Swapping residues in a nanobody against a Pyricularia RNase III domain-containing protein

The target was an RNase III domain-containing protein from Pyricularia, possibly just one domain of it: MSQAIEGIQTKIGHTFGNQRLCDEALTAAGVTLRMSATSQVHHLDGNAALALIGDGILQIGVGLRSRGLGESKGEASDRLKNIVSNKNLASIFDTAQLGPHVIGNPSQWGAISAKTKATVVEALLGAVYVDAGIEAAFAVMRHLQIE

The starting nanobody, numbered sequentially along the chain: QVQLQESGGGLVQAGGSLTLSCAVSGLTSSIDMTGWFRQAPGKEREFVAAITTDTDLEYYTDSVKGRFTISRDNAKNTVFLQMNSLKPEDTAVYYCAAKRSSKPFGYNLRKAMDYWGQGTQVTVSS

Predicted starting complex, target first:
């Protein structure tokens, strides 16, 4: 019995204009994507490039909220470390039920690791940013309750 | 239903090249990914490469990166695997596989595939 036929877009609260970004974000490490951008061919290690962007989006979003709350630099830094931890992001991943959408090639016994789950969350934020800009990425952070 | 027919397998020396073809027929509008898997004697069937129908994203296992290229013929529902710089380790039965668009991918690409071809033997001699 199929568990979730719900689209990834409903689960994260974003409708992609460029679906290639969504597919890239959902691709775990260990699967190489070949990207053809103009006259240059790139082989990407799954979603790593988008995850790097998403890590930056998390830092900006947490920083803006911390400034609004009047937190010290030390308080903001500690909160950021907690929010971006693999444990916290993997919990967000599980709560949003993203597992069925992840593209991977696990070895014989592989389940989705906490690091892979966290990286997918980061990559989805990166993909939303590339697709629709910073305000859309912040909206996804709010939808996923990434404080 | 969807039917998959592989062709192009054979014997080739190490360093050589081969092109595999997969003709996809039947209800082809229901497919959003077609790919290649291989199974060497005594091993599990493993993912090699796949291409998406709508976005033309190409996925590769790391061991074939830079040597194999998957492509799709827009007009004929045919998917190709160009295999260059072949090694004895590439010896296997190669299977074409396809996934229905009505469901998400799932973490394991092999388990995500709904349709399988009968396979074509590729033998790379040293």
């Amino acid at each position: 019995m199929s568990q979730a036929i719900e689209g990834i877009q409903t689960k994260i609260g974003h409708t992609f204009g460029n679906q290639r970004l969504c597919d890239e974000a959902l691709t775990a490490a260990g699967v190489t994507l070949r990207m053809s951008a103009t006259s240059q061919v790139h082989h990407l290690d799954g979603n790593a490039a988008l995850a790097l962007i998403g890590d930056g989006i998390l830092q900006i979003g947490v920083g803006l909220r911390s400034r609004g709350l009047g937190e010290s630099k030390g308080e903001a830094s500690d909160r950021l470390k907690n929010i971006v931890s693999n444990k916290n992001l993997a919990s967000i991943f599980d709560t949003a039920q993203l597992g069925p959408h992840v593209i991977g090639n696990p070895s014989q016994w592989g389940a989705i690791s906490a690091k892979t789950k966290a990286t997918v969350v980061e990559a989805l934020l990166g993909a939303v940013y590339v697709d629709a800009g910073i305000e859309a990425a912040f909206a996804v952070m709010r939808h996923l309750q990434i404080e | 239903q969807v039917q998959l027919q592989e062709s192009g397998g054979g014997l080739v020396q190490a360093g050589g090249s081969l092109t595999l073809s997969c003709a996809v027929s039947g209800l082809t509008s229901s497919i959003d990914m077609t790919g290649w898997f291989r199974q060497a004697p005594g091993k599990e069937r493993e993912f090699v490469a796949a291409i998406t129908t709508d976005t033309d994203l190409e996925y590769y296992t790391d061991s074939v990166k830079g040597r194999f290229t998957i492509s799709r013929d827009n007009a004929k529902n045919t998917v190709f695997l160009q295999m260059n710089s072949l090694k004895p380790e590439d010896t296997a039965v190669y299977y074409c596989a396809a996934k229905r668009s009505s469901k998400p991918f799932g973490y394991n690409l092999r388990k995500a595939m709904d349709y399988w071809g009968q396979g074509t033997q590729v033998t790379v001699s040293s």

Every structure and outcome here was computed by a model, and none was tested in the lab.

Step 1. P104E and L109R, both in the binder's CDR3, gave a large predicted loss. In the starting design, P104 had rested against target P100, while L109 had packed on target I103 and shared a backbone hydrogen bond with target G104. The variant could not be placed reliably. Putting charges against these nonpolar surfaces was a plausible cause, though the swaps could not be judged separately.

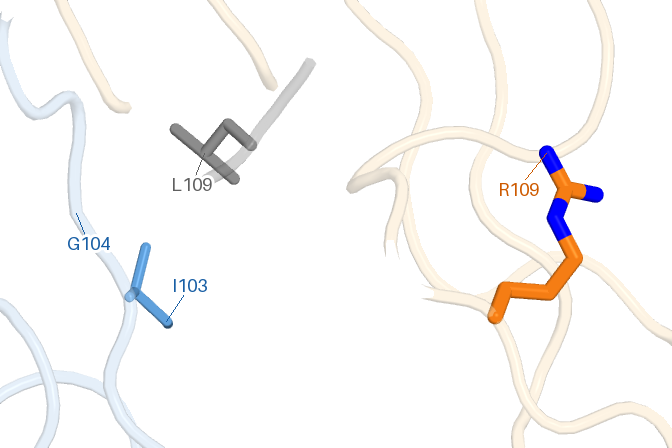
Binder L109R beside target I103 and G104, with the variant laid onto the parent's pose, the old side chain in gray, the new one in orange and target residues in blue. In every panel, a dashed line is a polar contact in that particular model; the text follows the consensus of the predictions, so the two can differ.

Step 2. K99L, in CDR3, made predicted binding weaker. K99 had no consistent contact with the target, yet the leucine variant lacked a dependable pose. The contacts did not explain this, although the lysine may have helped shape the loop.

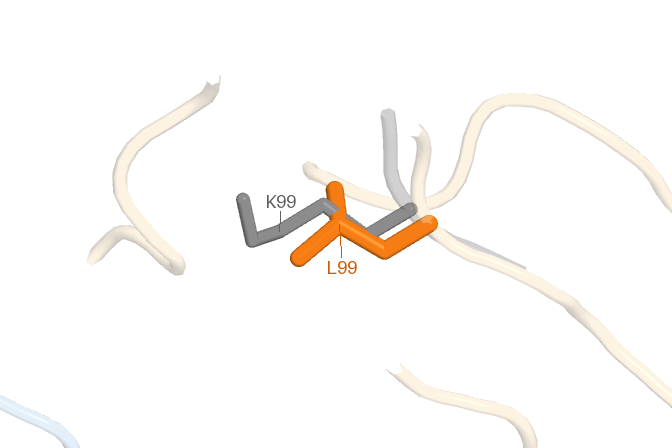
Binder K99L, with no target residue near enough to be drawn.

Step 3. L57R in CDR2 and P104F in CDR3 were strongly disfavored by the calculation. L57 had lain against target R20, D23 and M35, and P104 against target P100. No trustworthy complex emerged. An arginine might have been repelled by target R20, or phenylalanine might have cost CDR3 the stiffness that proline supplied.

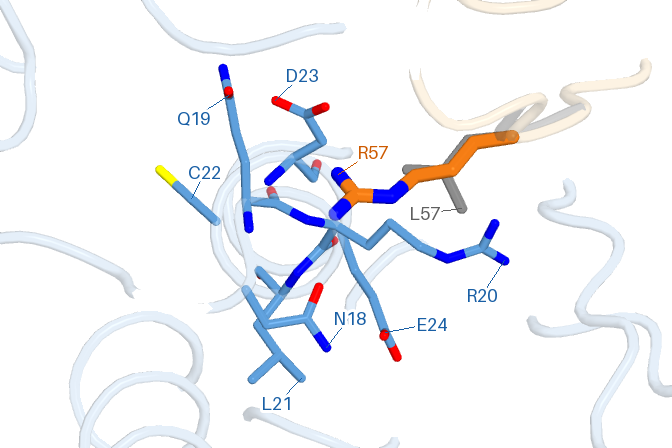
Binder L57R near target R20, D23 and their neighbors, with the variant laid onto the parent's pose.

Step 4. With L57I and G106N, predicted binding was weaker. Isoleucine kept position 57 hydrophobic but moved the branch closer to the backbone. Asparagine added a side chain in CDR3 where glycine had made a backbone hydrogen bond with target P100. Either could have disturbed a close fit, but the pose was too uncertain to tell.

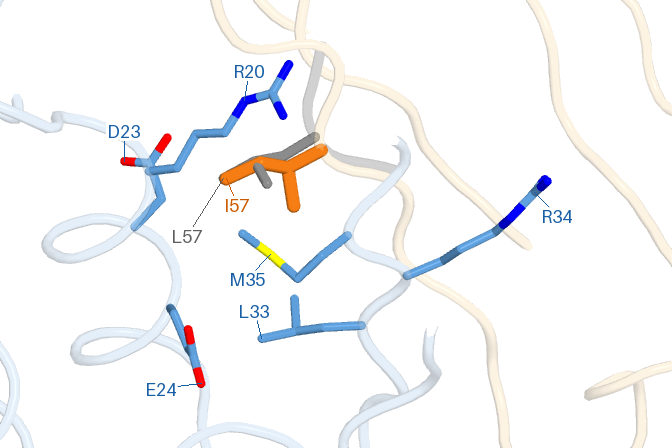
Binder L57I among target R20, D23, E24, L33, R34 and M35.

Step 5. D54T in CDR2 and S101R in CDR3 produced a large predicted gain, and the variant became the parent. Position 54 had no lasting target contact before or after, and the new R101 only grazed target S2 and Q3. Elsewhere, binder F105 gained a backbone hydrogen bond with target P100, and binder L109 began packing on target G104. This suggested a better seated CDR3, with neither swap individually shown to be responsible.

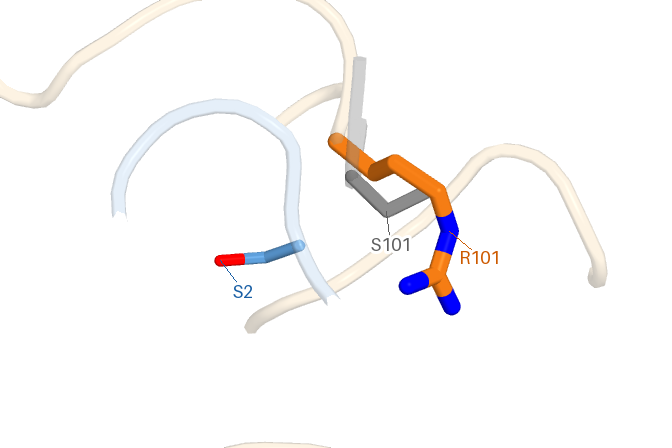
Binder S101R near target S2.

Step 6. L57D on its own was disfavored by the calculation. The aspartate formed a salt bridge with target R20, but it also sat near the like charge of target D23 and gave up leucine's packing on D23 and M35. Binder T55 lost its packing on R20 too. Beside a helix carrying both charges, the new ion pair apparently could not pay for the repulsion and lost packing.

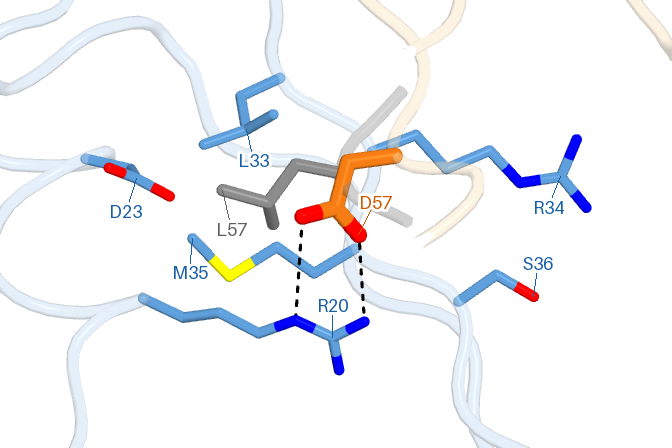
Binder L57D with target R20, D23 and the stretch from L33 to S36.

Step 7. T55V in CDR2 and N108P in CDR3 left predicted binding much weaker. T55 had packed on target R20 and hydrogen bonded to it through the backbone, and N108 had leaned on target P106. The model found no convincing pose. Valine removed a hydroxyl, while proline restricted the backbone between binder Y107 and L109, which both hydrogen bonded to the target. Either change could have mattered.

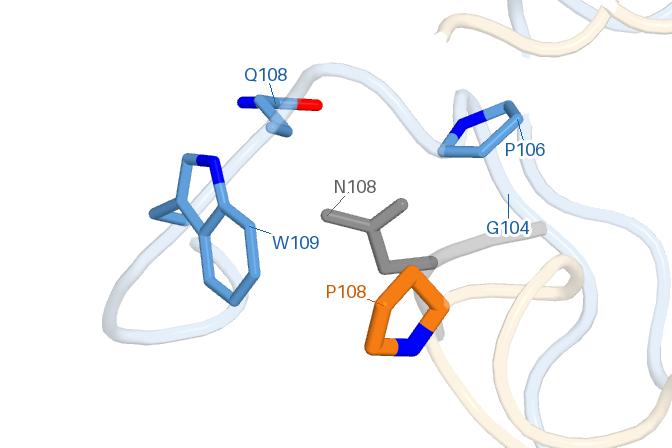
Binder N108P near target G104, P106, Q108 and W109.

Step 8. S102D and D114N, both in CDR3, made predicted binding stronger and were carried forward in the new parent. S102 had brushed target Q3, whereas D102 made no regular contact, and position 114 made none in either form. The added contact was binder Y107 packing on target A28. Together the swaps moved a negative charge along the loop, which may have adjusted its shape, but the contacts offered little explanation.

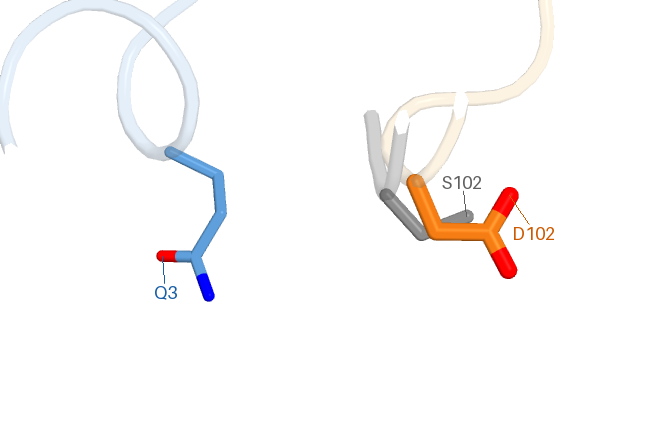
Binder S102D near target Q3.

Step 9. Y107D alone caused a large predicted loss. This CDR3 tyrosine had packed against target A28, V102, G104, P106, I112 and T116, with backbone hydrogen bonds to V102 and G104. With aspartate there, the complex could no longer be modelled with confidence. A short, charged side chain probably could neither fill this mostly nonpolar site nor tolerate being shielded from water.

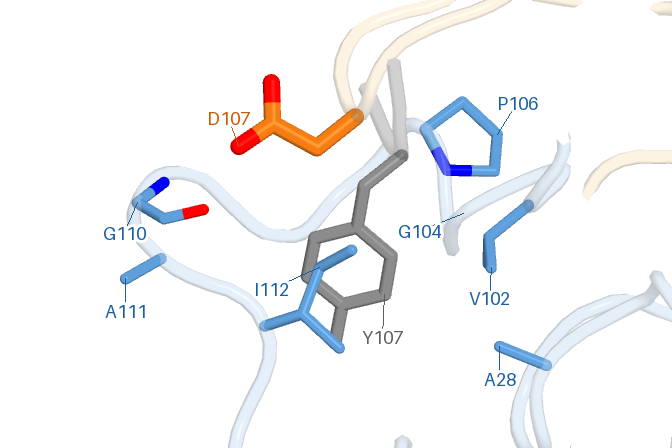
Binder Y107D among target A28, V102, G104, P106 and I112.

Step 10. The CDR3 swaps F105S and L109W were heavily disfavored by the calculation. F105 had packed on target M1 and I103 and hydrogen bonded to the backbone of P100, while serine only skimmed P100, V102 and I103. The new tryptophan still packed on target I103, reached P106 and hydrogen bonded to the G104 backbone. Farther away, binder F47 shifted from target N105 to P106, binder L57 lost its packing on target R20, and binder Y60 lost its backbone bond to target T32. Shrinking one hydrophobic residue while enlarging another seemed to have shifted the whole nanobody.

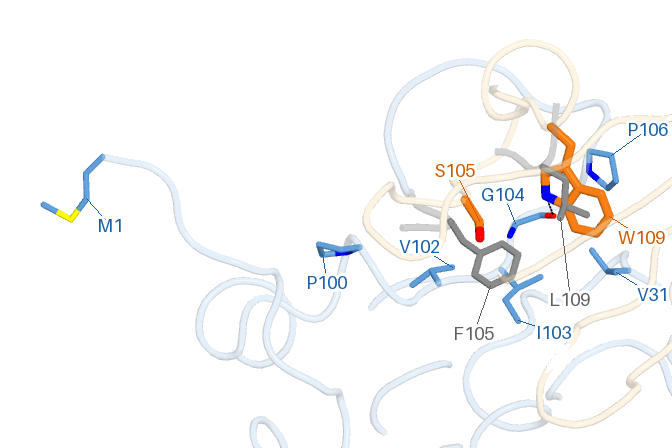
Binder L109W and F105S with target M1, V31, P100, V102, I103, G104 and P106.

Step 11. Pairing L57I with the CDR3 swap K111Y made predicted binding far weaker. Isoleucine kept target R20 and D23 but lost M35. Y111 packed on and hydrogen bonded to target W109, where lysine had made no steady contact. Meanwhile, binder Y107 lost its packing on target A28, and binder L109 its packing on target G104. The new contact may have come at the expense of CDR3's fit, although L57I could also have contributed.

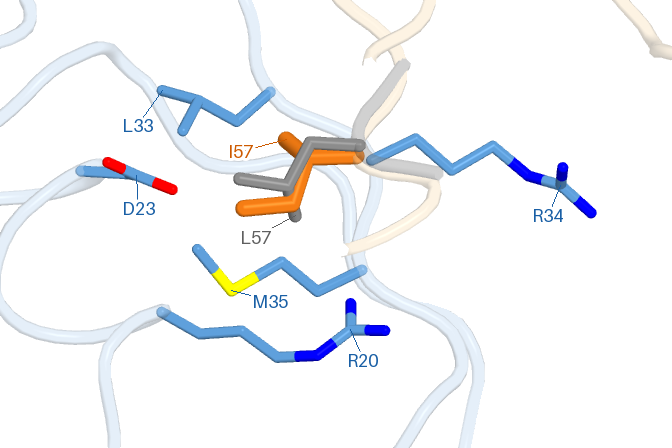
Binder L57I beside target R20, D23, L33, R34 and M35.

Step 12. G106N and N108T brought a large predicted loss. Binder N106 lost glycine's backbone hydrogen bond with target P100 and made only glancing contact with P100 and V102 through G104. T108 packed on target P106 as asparagine had. Binder P104 also stopped packing on target P100, and binder L109 on target G104. The pattern pointed to a lack of room for asparagine at 106, but that swap was never tested alone.

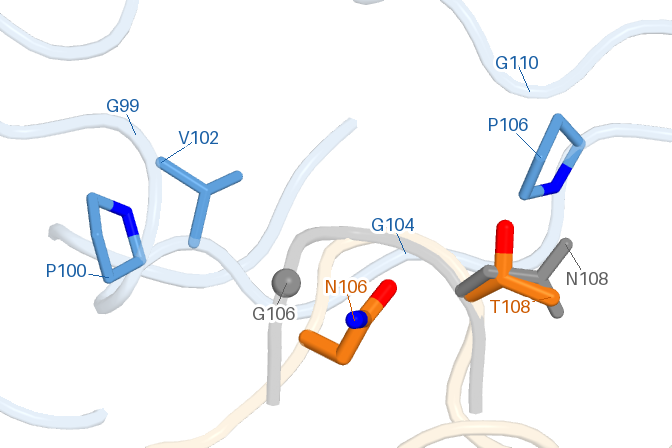
Binder G106N and N108T near target G99, P100, V102, G104, P106 and G110.

Step 13. R101Q with Y107F left predicted binding about the same, so the parent was retained. Glutamine gave up arginine's faint contacts with target S2 and Q3. Phenylalanine packed on all the same target residues as tyrosine and kept the backbone hydrogen bond with target V102, though not the one with G104. Neither the arginine's charge nor the tyrosine's hydroxyl appeared essential.

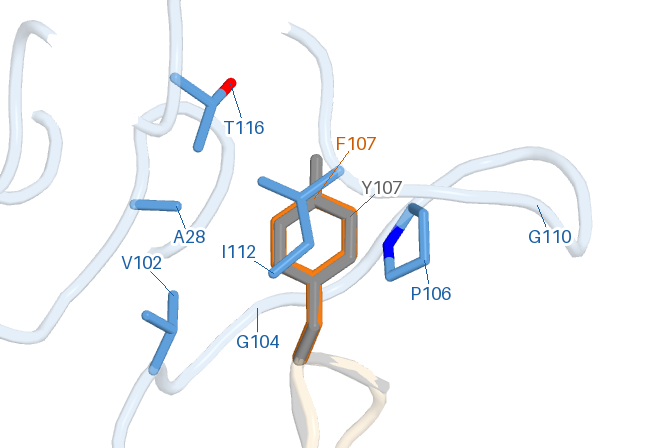
Binder Y107F among target A28, V102, G104, P106, G110, I112 and T116.

Step 14. For F105N and L109E, predicted binding was much weaker. Both original side chains had packed on target I103, with their backbones bonded to target P100 and G104, respectively. The variant had no reliable pose. Covering an isoleucine with an amide and a carboxylate probably sacrificed hydrophobic packing, consistent with the losses when these positions changed in steps 1 and 10.

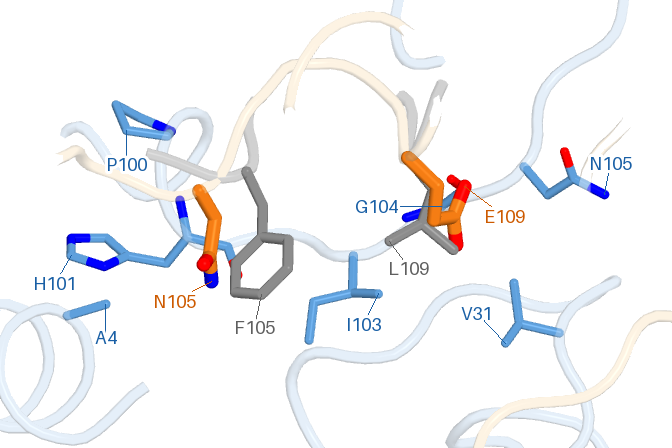
Binder F105N and L109E near target P100, H101, I103, G104 and N105, with the variant laid onto the parent's pose.

Step 15. Y107D together with N108D was strongly disfavored by the calculation. The swaps put adjacent negative charges where the ring had filled its site and N108 had touched target P106, and the binder's placement became uncertain. Y107D had caused a large predicted loss by itself in step 9, so this said little about N108D.

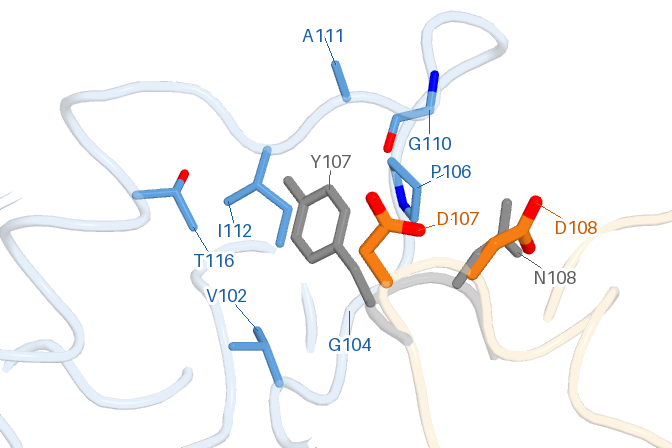
Binder Y107D and N108D near target V102, G104, P106, I112 and T116, with the variant laid onto the parent's pose.

Step 16. Y107F by itself made essentially no difference to predicted binding and was not carried forward. The ring kept its packing and the backbone bonds to target V102 and G104, although binder L57 lost contact with target M35. Set against step 9, this suggested that the ring mattered and the hydroxyl was optional. The similar result in step 13 also implied that R101 added little over glutamine.

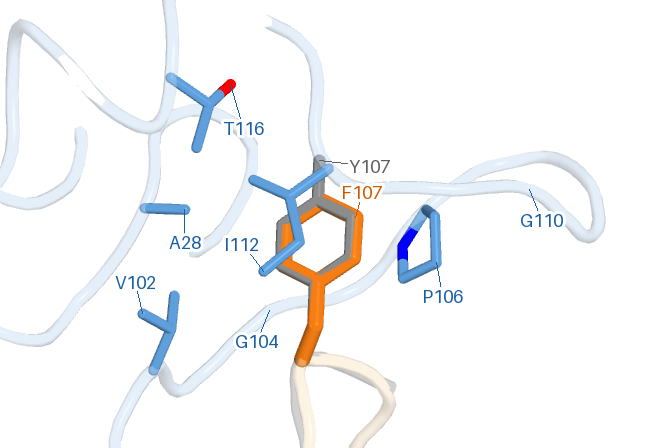
Binder Y107F with target A28, V102, G104, P106, G110, I112 and T116.

Step 17. T52K, in CDR2, gave a predicted gain and was kept. Threonine had packed on target M1, whereas lysine packed on target D23 and formed a salt bridge with it. Binder L57 traded its packing on target R20 and M35 for L33. The long, positive side chain probably helped by pairing with the same acidic residue that D57 had sat uncomfortably near in step 6.

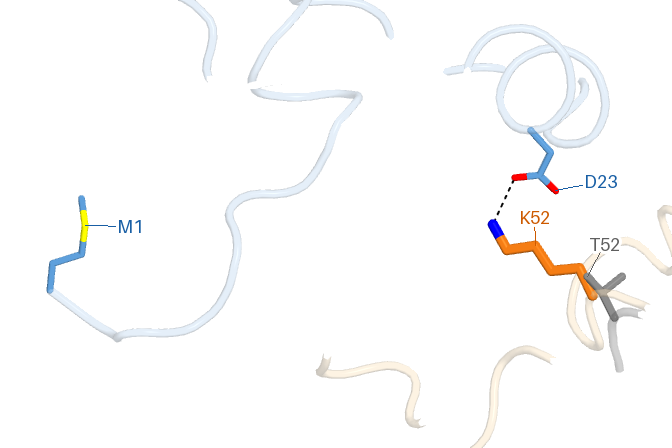
Binder T52K with target M1 and D23.

The best design overall came from step 17 and carried T52K, D54T, S101R, S102D and D114N. Its predicted binding was much stronger than the starting design's, and its interface was modelled with confidence: QVQLQESGGGLVQAGGSLTLSCAVSGLTSSIDMTGWFRQAPGKEREFVAAIKTTTDLEYYTDSVKGRFTISRDNAKNTVFLQMNSLKPEDTAVYYCAAKRRDKPFGYNLRKAMNYWGQGTQVTVSS

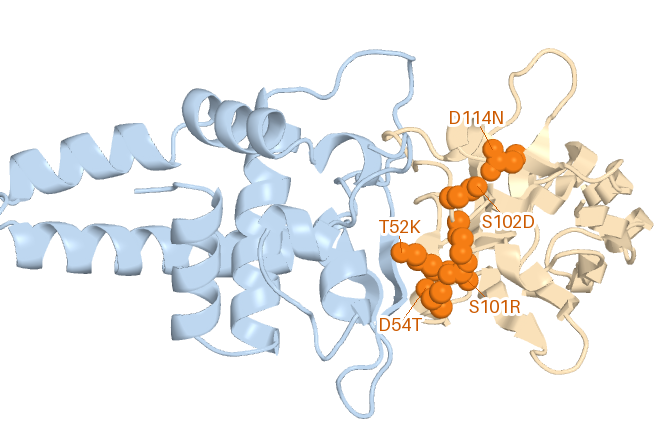
The whole final complex, with the target in pale blue, the binder in pale orange and the side chains that differ from the start as orange spheres.

The predictions favored a CDR3 that lay closely along target P100 to P106, held by backbone hydrogen bonds and nonpolar packing. The clearest preference was for an aromatic ring at binder 107, either tyrosine or phenylalanine. Keeping P104, F105, G106 and L109 was also favored, though that evidence came from paired swaps. Among positions with little or no direct contact, the calculation preferred K99 to leucine and favored the pairs T54 with R101 and D102 with N114.

On the CDR2 side, it favored lysine at 52 to meet target D23, and leucine at 57 over every replacement tried. In the final model, binder T55 hydrogen bonded to target R20 and D23. Binder E58 and Y60 paired through their backbones with the target strand at R34 and T32, E58 added a salt bridge to R34, and binder Y59 packed on target T27, V31, L33 and I103. Positions 58 to 60 were never varied, so their preferences remained untested.

The predictions argued against aspartate at binder 107, polar or charged side chains facing target I103, and a negative charge beside target D23. They also disfavored variants that gained a new contact while loosening CDR3's hold on the target.